User: A tryptophan lies among the helices and loops of this site on a glutathione S-transferase family protein from an unclassified Psychrosphaera. How does a 63-residue minibinder fit there?

The target sequence is: MKLYGSTTSPFVRRLRLLLVQSDYQFVPFNIFGNDRDTIKKTNPTLKVPIFEDVIDGRTQQIFDSGNVFRYLYQKFEIQPLSVKEQNDLSVIDACCDSLVNMMILTRSGVEVNKDKLYFNIQRERQLSSFEYLEDQIAQGEFSNWRYPSIALLATVEWANFRSLFDFTGYPNIQRFIKDNSTQPGVLETAPKD

The starting binder is: SEFAELVEQLLNDPGSMTAAQRERLVELLQEQIERVGQSPDADDAEHGFQFFTGLIEQLAALN

Structure prediction before any mutation:
């Protein structure tokens, strides 16, 4: 099993945490950066993560973090996510995408602090998403180390690493991060430049 | 910059874009894709590529 990705991506880190007790090779994308044309032949999205497994003696590539997660859950015979867990994961994903988009716009020279509809919606989405997640933790959700909890930790730690959101007003999220800091692989997979 | 103004227009008021503005923004987005593809920063190479490709797809949908 091989996982291609970056060491800073929160979407790649989710899979590194899911695979932590498995025998797999992590292949940093930057090592193969000059092989983009070769990757393009097998992965038309040019998006990481890319997962490789040998199935019936054949190498199979799986694209997109969601597809890889679902494949691994089936492969490891883990009970599928409930509808509730799927909704929580969707909230985390939408929030993470909003943070990514605003970061890329800022890096591209766009003034994102303007009072404009798109920028306002992105900020509102981030606030409403983390308020929801804060309340869900208070209600006892995210108490098991299943994929939504992995995704939440990866997103929050990346947002802190890139200084994209202030969690000072979110004590339950802060406690969740602290309580799960000793989970296998969390220290070793922390985002680094 | 011309890029920042056209991106802001796409994101906030896409219906106001002319065909010439959409074509120009596609050219500028392709330049950004080349830039992030050469970037040593993994967040640029991964997230920037996906974001700019997504904007080209949004521009195509406005036709």
């Amino acid at each position: 099993m091989k996982l291609y990705g970056s060491t800073t991506s929160p979407f790649v880190r989710r899979l590194r945490l899911l695979l932590v007790q498995s025998d797999y090779q992590f292949v940093p994308f930057n090592i193969f950066g000059n092989d983009r044309d070769t990757i393009k032949k097998t992965n038309p999205t040019l998006k990481v993560p890319i997962f490789e497994d040998v199935i019936d003696g054949r190498t199979q590539q799986i694209f997109d973090s969601g597809n890889v997660f679902r494949y691994l859950y089936q492969k490891f015979e883990i009970q599928p996510l409930s509808v509730k867990e799927q909704n929580d994961l969707s909230v985390i994903d939408a929030c993470c995408d909003s943070l990514v988009n605003m970061m890329i716009l800022t890096r591209s020279g766009v003034e994102v602090n303007k009072d404009k509809l798109y920028f306002n919606i992105q900020r509102e989405r981030q606030l409403s998403s983390f308020e929801y997640l804060e309340d869900q933790i208070a209600q006892g959700e995210f108490s098991n180390w299943r994929y939504p909890s992995i995704a939440l930790l990866a997103t929050v730690e990346w947002a802190n690493f890139r200084s994209l959101f202030d969690f000072t007003g979110y004590p339950n999220i802060q406690r969740f991060i602290k309580d799960n800091s000793t989970q296998p692989g969390v220290l070793e997979t922390a985002p680094k430049d | 910059s011309e890029f920042a103004e056209l991106v802001e227009q796409l994101l906030n008021d896409p219906g106001s874009m002319t065909a010439a503005q959409r074509e120009r923004l596609v050219e500028l987005l392709q330049e950004q894709i080349e830039r992030v593809g050469q970037s040593p920063d993994a967040d640029d190479a991964e997230h920037g590529f996906q974001f700019f490709t997504g904007l080209i797809e949004q521009l195509a949908a406005l036709n």

Advisor: Every structure and binding verdict here comes from computation, not experiment. The binder's first helix lies along the target's L105, V110 and K114 through Y118. Its third helix brings acidic residues to the target's R107, R162, S6 and S9, and aromatic ones to I104.

User: What does Q50M do in the binder's third helix?

Advisor: Predicted affinity is essentially unchanged, so the starting design remains the running best. Methionine rests against the target's K47 just as glutamine does. Trading an amide for a greasier side chain seems to add little beside this lysine.

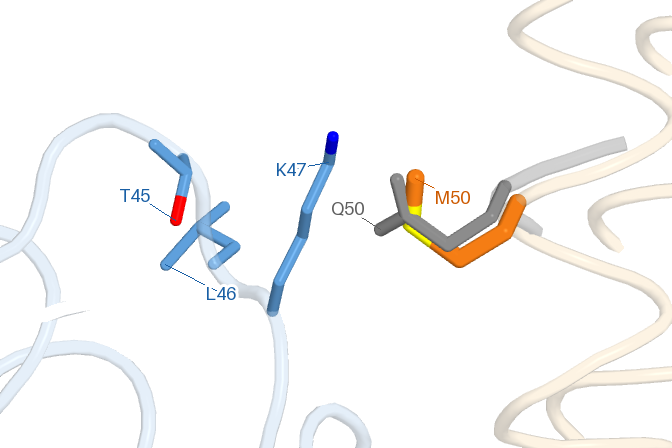
Q50M near the target's T45, L46 and K47, with the old side chain gray, the new one orange and target residues blue, as in all the close-ups. Each close-up shows one of several predicted models, with close polar atoms joined by dashes; the text follows the consensus of the predictions, so the two can differ.

User: And V7T/Q50N, in the first and third helices?

Advisor: The modelled interface improves, and this design becomes the running best. Threonine keeps valine's contact with the target's V110, and the shorter asparagine still reaches K47. The binder's E8 also settles against the target's K114. Such similar contacts neither explain the gain nor show which mutation supplies it.

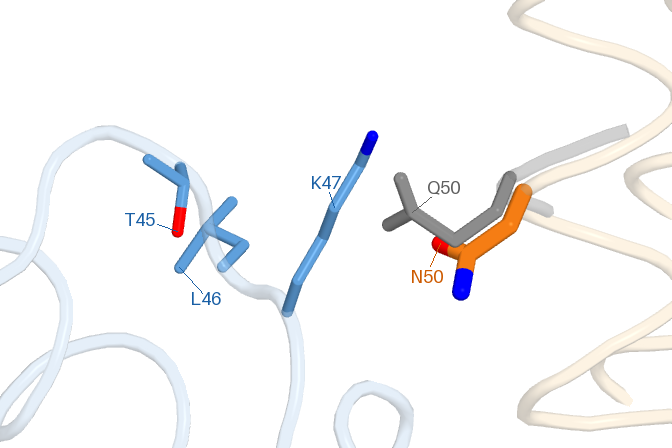
Q50N beside the target's T45, L46 and K47.

User: How does F3K/A45M fare?

Advisor: Predicted affinity is lower, and the pair is dropped. In the first helix, lysine only grazes the target's S108, where phenylalanine sits firmly. In the third, methionine meets the target's N30 instead of alanine's partner, F32. Losing the ring's broad surface may be the cost, though either mutation could contribute.

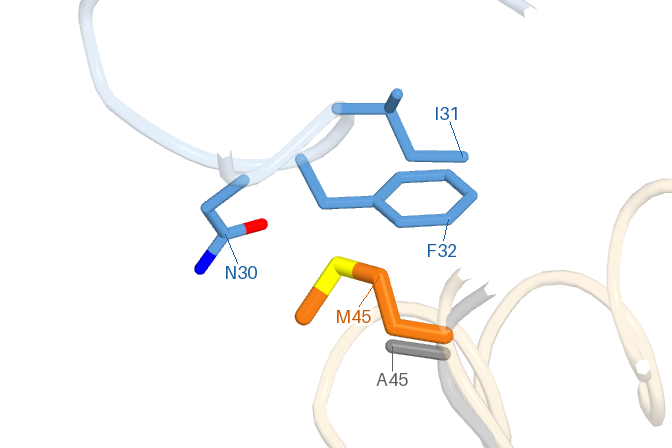
A45M with the target's N30, I31 and F32.

User: What about L11F/D44E?

Advisor: The modelled interface deteriorates, so neither is kept. Phenylalanine in the first helix touches the same target residues as leucine, L105 and Y118. Glutamate in the third still touches the target's R107 but loses aspartate's salt bridge. An extra methylene may misplace the charge, although the bulkier ring could also matter.

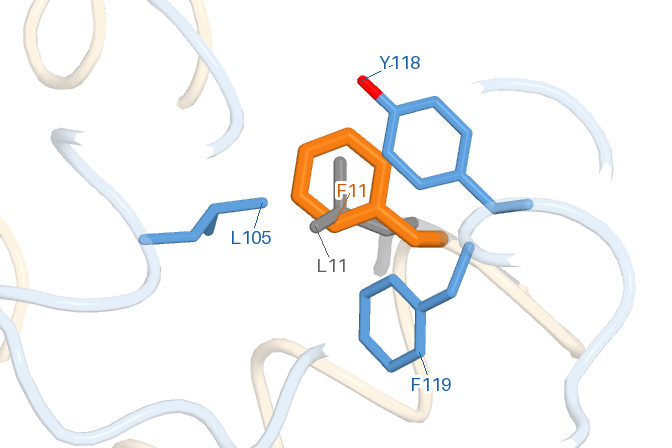
L11F with the target's L105, Y118 and F119.

User: What happens with H47F, in the third helix?

Advisor: Predicted affinity is much higher, making this the running best. Histidine contacts the target's V100 and I104. Phenylalanine keeps those and also reaches S9, P10, F11 and the tryptophan, W158. This pocket is largely nonpolar, so the likely explanation is that a hydrophobic ring fills it better, without burying histidine's polar nitrogens.

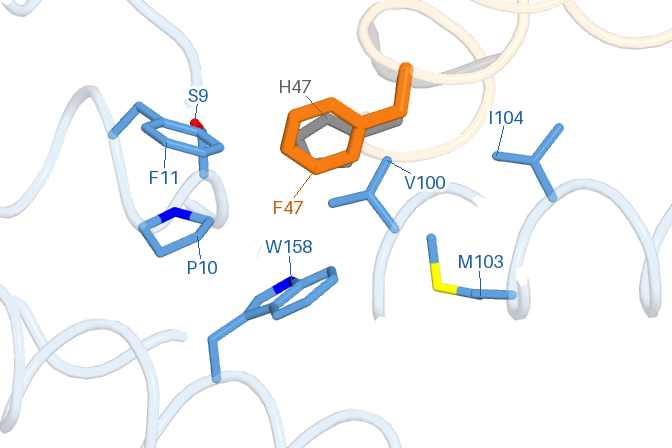
H47F among the target's S9, P10, F11, V100, M103, I104 and W158.

User: And changing the neighbors E46R/F47V together?

Advisor: The modelled interface deteriorates sharply, and the running best stands. Arginine loses glutamate's hydrogen bonds to the target's S6 and S9. Valine touches the target's V100, M103 and I104 but falls short of P10, F11 and W158. Polar anchoring and pocket filling suffer together, so their costs cannot be separated.

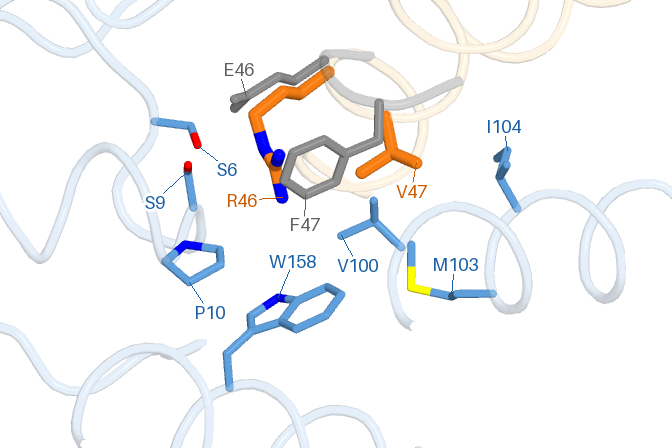
E46R/F47V with the target's S6, S9, P10, V100, M103, I104 and W158.

User: What comes of R35Y/E46L?

Advisor: Predicted affinity is far lower, and both are discarded. In the second helix, arginine brushes the target's R107 and S108, while tyrosine finds no lasting partner. Leucine lies against the target's F32 and V48 but cannot hydrogen-bond to S6 and S9. Nonpolar contact may be a poor substitute there, though the tyrosine clouds that reading.

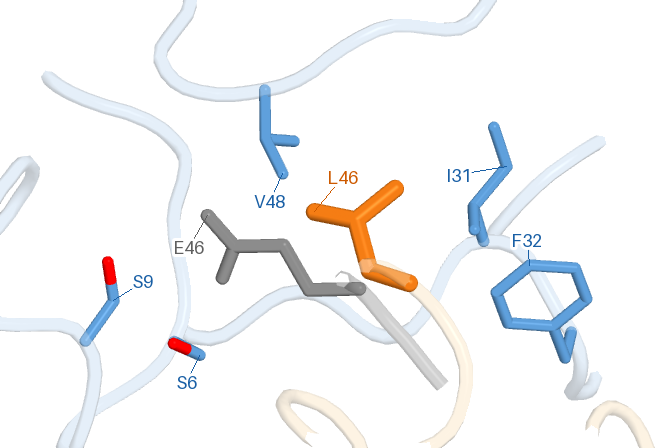
E46L near the target's S6, S9, I31, F32 and V48.

User: How about N12D/A45R?

Advisor: This pair improves the modelled interface and is carried forward. In the first helix, aspartate preserves asparagine's hydrogen bonds to the target backbone at L117 and Y118, and fits more closely against L117. In the third, arginine keeps alanine's contact with the target's F32 and adds a hydrogen bond to N30. Either could help, even as the binder's E8 gives up a salt bridge to the target's K116.

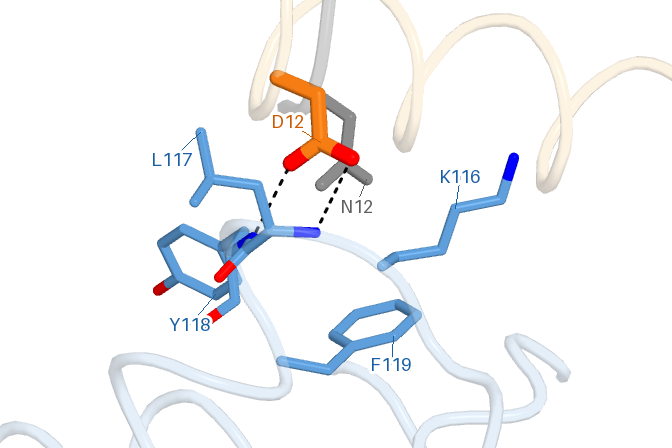
N12D beside the target's K116, L117, Y118 and F119.

User: What does E46R do alone?

Advisor: Predicted affinity is much lower, so glutamate stays. Arginine forms a hydrogen bond to the backbone of the target's V48, but those to S6 and S9 disappear. With no second mutation involved, this suggests that the serine hydroxyls favor a carboxylate acceptor over a long, positively charged donor.

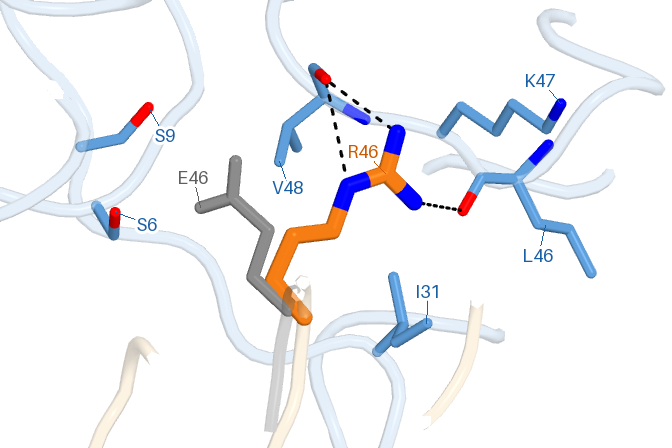
E46R with the target's S6, S9, I31, L46, K47 and V48.

User: And F47A/F52L, both in the third helix?

Advisor: There is a large deterioration in the modelled interface, and both phenylalanines are retained. Of the target's pocket residues, alanine reaches only I104. Leucine also touches I104 but loses the target's S108. The vacated pocket is a plausible main cause, although this design does not isolate it.

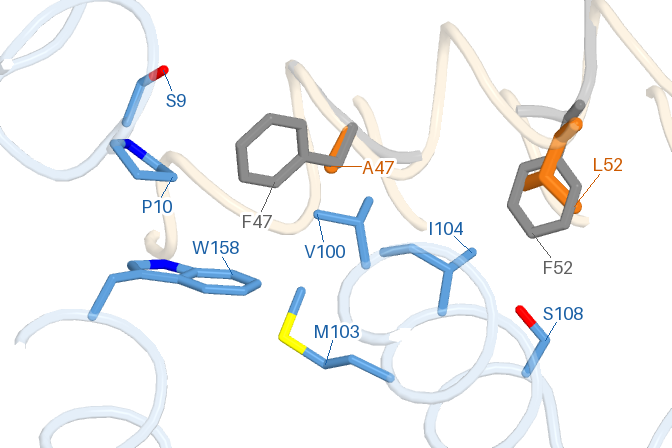
F47A/F52L with the target's S9, P10, V100, M103, I104, S108 and W158.

User: What about reverting the first-helix threonine with T7V?

Advisor: Predicted affinity holds about level, and the running best keeps threonine. Valine sits against the target's L105, which threonine only skims. The position seems to accept either small branched residue. That points toward Q50N as the source of the earlier paired gain, though the surrounding sequence has since changed.

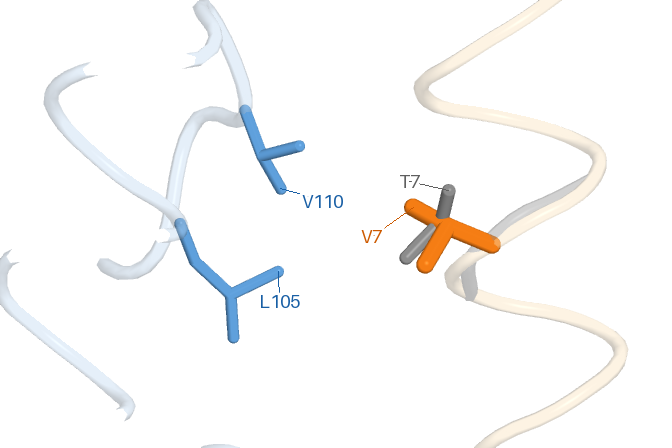
T7V near the target's L105 and V110.

User: How does R35Q/V36P turn out, in the second helix?

Advisor: The modelled interface deteriorates badly, and the pair is set aside. Arginine's faint contact with the target's R107 and S108 disappears, and neither valine nor proline holds onto the target. Nearby, the binder's Q32 and I33 lose the target's S108 and F32, respectively. Proline lacks a backbone amide hydrogen and may distort the helix, though glutamine could contribute.

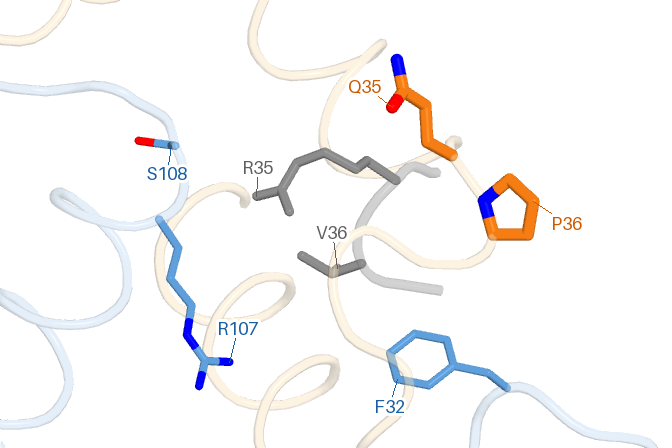
R35Q/V36P near the target's F32, R107 and S108.

User: What is the effect of F3T?

Advisor: Predicted affinity is far lower, so the mutation is rejected. Phenylalanine covers the target's S108 and V110, while threonine engages neither. Further along the first helix, the binder's E8 loses its salt bridge to the target's K114. Together with the lysine variant, this suggests that the ring helps seat that helix.

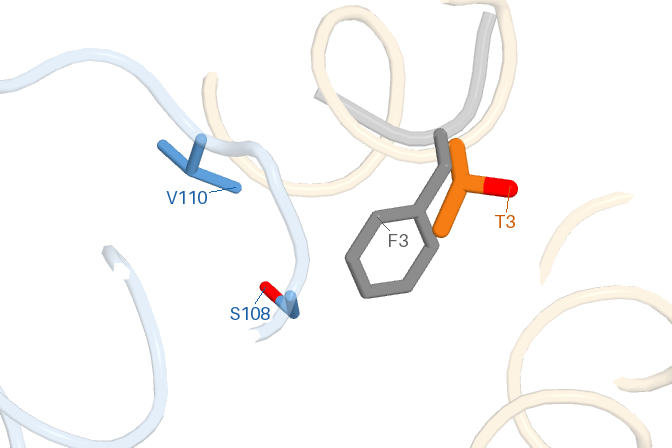
F3T beside the target's S108 and V110.

User: And D44K/E46Q, in the third helix?

Advisor: The modelled interface deteriorates steeply, leaving the running best in place. Lysine replaces aspartate's salt bridge with a like charge beside the target's R107, and the binder's D41 loses its bridge to that arginine too. Glutamine bonds to the backbone of the target's L46 instead of S6 and S9. Both lost acids probably matter, in unknown proportions.

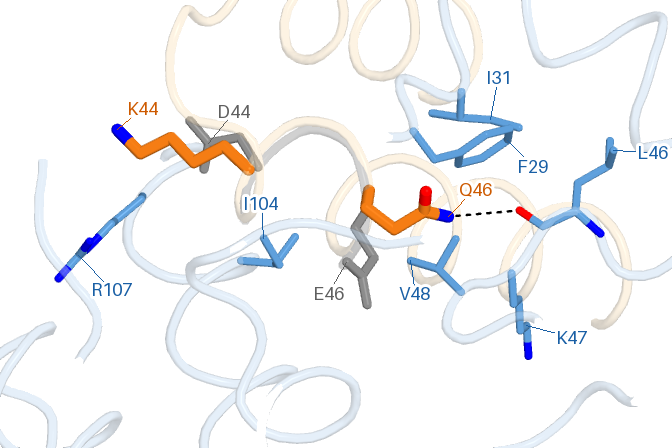
D44K/E46Q with the target's F29, I31, L46, K47, V48, I104 and R107.

User: What does V36L do in the second helix?

Advisor: Predicted affinity hardly moves, and valine is kept. The longer leucine just reaches the target's I104, R107 and S108, where valine makes no persistent contact. The binder's Q32 and R35 gain hydrogen bonds to the target backbone, yet these additions bring no apparent benefit.

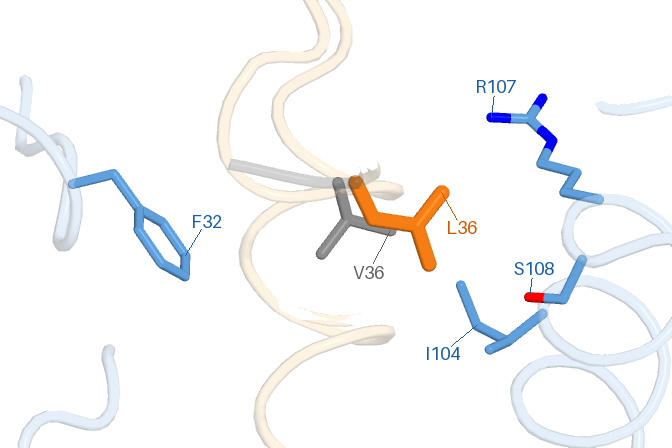
V36L near the target's F32, I104, R107 and S108.

User: How does D12Q/R35I compare?

Advisor: Much lower predicted affinity rules this pair out. Glutamine loses aspartate's hydrogen bonds to the target backbone at L117 and Y118, and isoleucine loses arginine's light touch on R107 and S108. Since asparagine and aspartate both make those bonds, glutamine may simply be too long. Every replacement of the binder's R35 accompanies another mutation, so its own role remains uncertain.

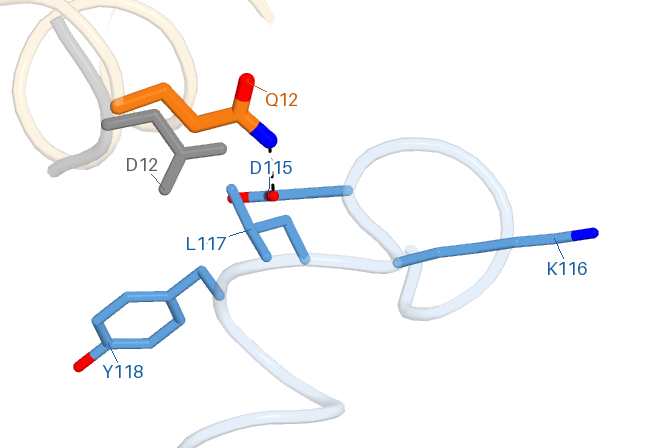
D12Q with the target's D115, K116, L117 and Y118.

User: What about E8A/F51H?

Advisor: The modelled interface deteriorates greatly, and neither mutation is adopted. In the first helix, alanine gives up glutamate's salt bridge to the target's K114 and its contact with F119. In the third, histidine keeps phenylalanine's target partners, N101, I104 and L105, and adds a hydrogen bond to N101. The missing charge, a polar ring against nonpolar side chains, or both may be responsible.

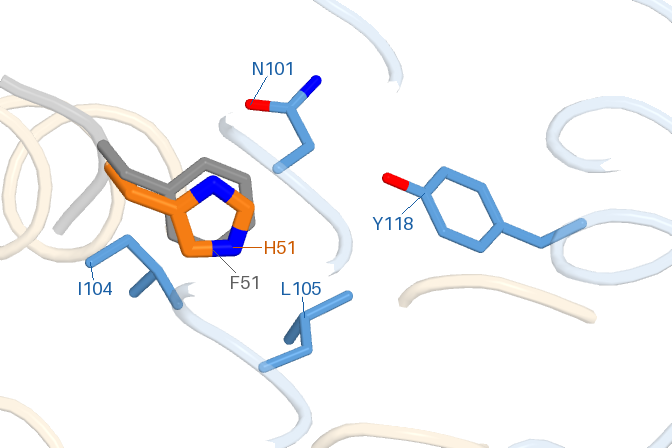
F51H with the target's N101, I104, L105 and Y118.

User: Which design comes out best overall?

Advisor: It is the one carrying V7T/N12D/A45R/H47F/Q50N. Its modelled interface is confidently placed, and its predicted affinity is much higher than the starting design's.

Its sequence is: SEFAELTEQLLDDPGSMTAAQRERLVELLQEQIERVGQSPDADDREFGFNFFTGLIEQLAALN

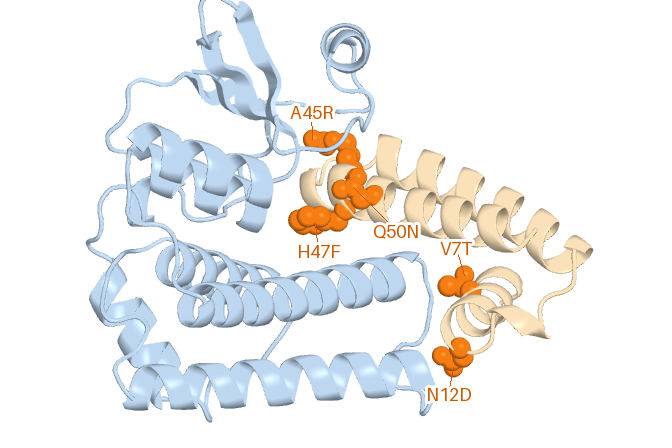
The whole final complex, with the target pale blue, the binder pale orange and side chains that differ from the start shown as orange spheres.

User: So what does this target want from a binder?

Advisor: The predictions favor aromatic packing bordered by well-placed acids. The clearest single gain comes from phenylalanine at binder position 47, in the pocket formed by the target's P10, F11, V100, I104 and W158. Single mutations also support the binder's E46, facing the target's S6 and S9, and its F3, covering S108 and V110.

With less direct evidence, they favor keeping the binder's D41, D43 and D44 by the target's R107 and R162, and its E8 by K114. The binder's L11, F51 and F52 supply nonpolar surface around the target's I104 and L105. Binder position 12 appears to suit a short acceptor for the target backbone at L117 and Y118, and position 45 accommodates an arginine reaching N30. Binder positions 7, 36 and 50 tolerate some variation.

The predictions argue against replacing the binder's F3 with a small polar residue or reversing the charge of its E46. From paired mutations, they also caution against shrinking its F47, placing a positive charge opposite the target's R107, or putting proline in the second helix.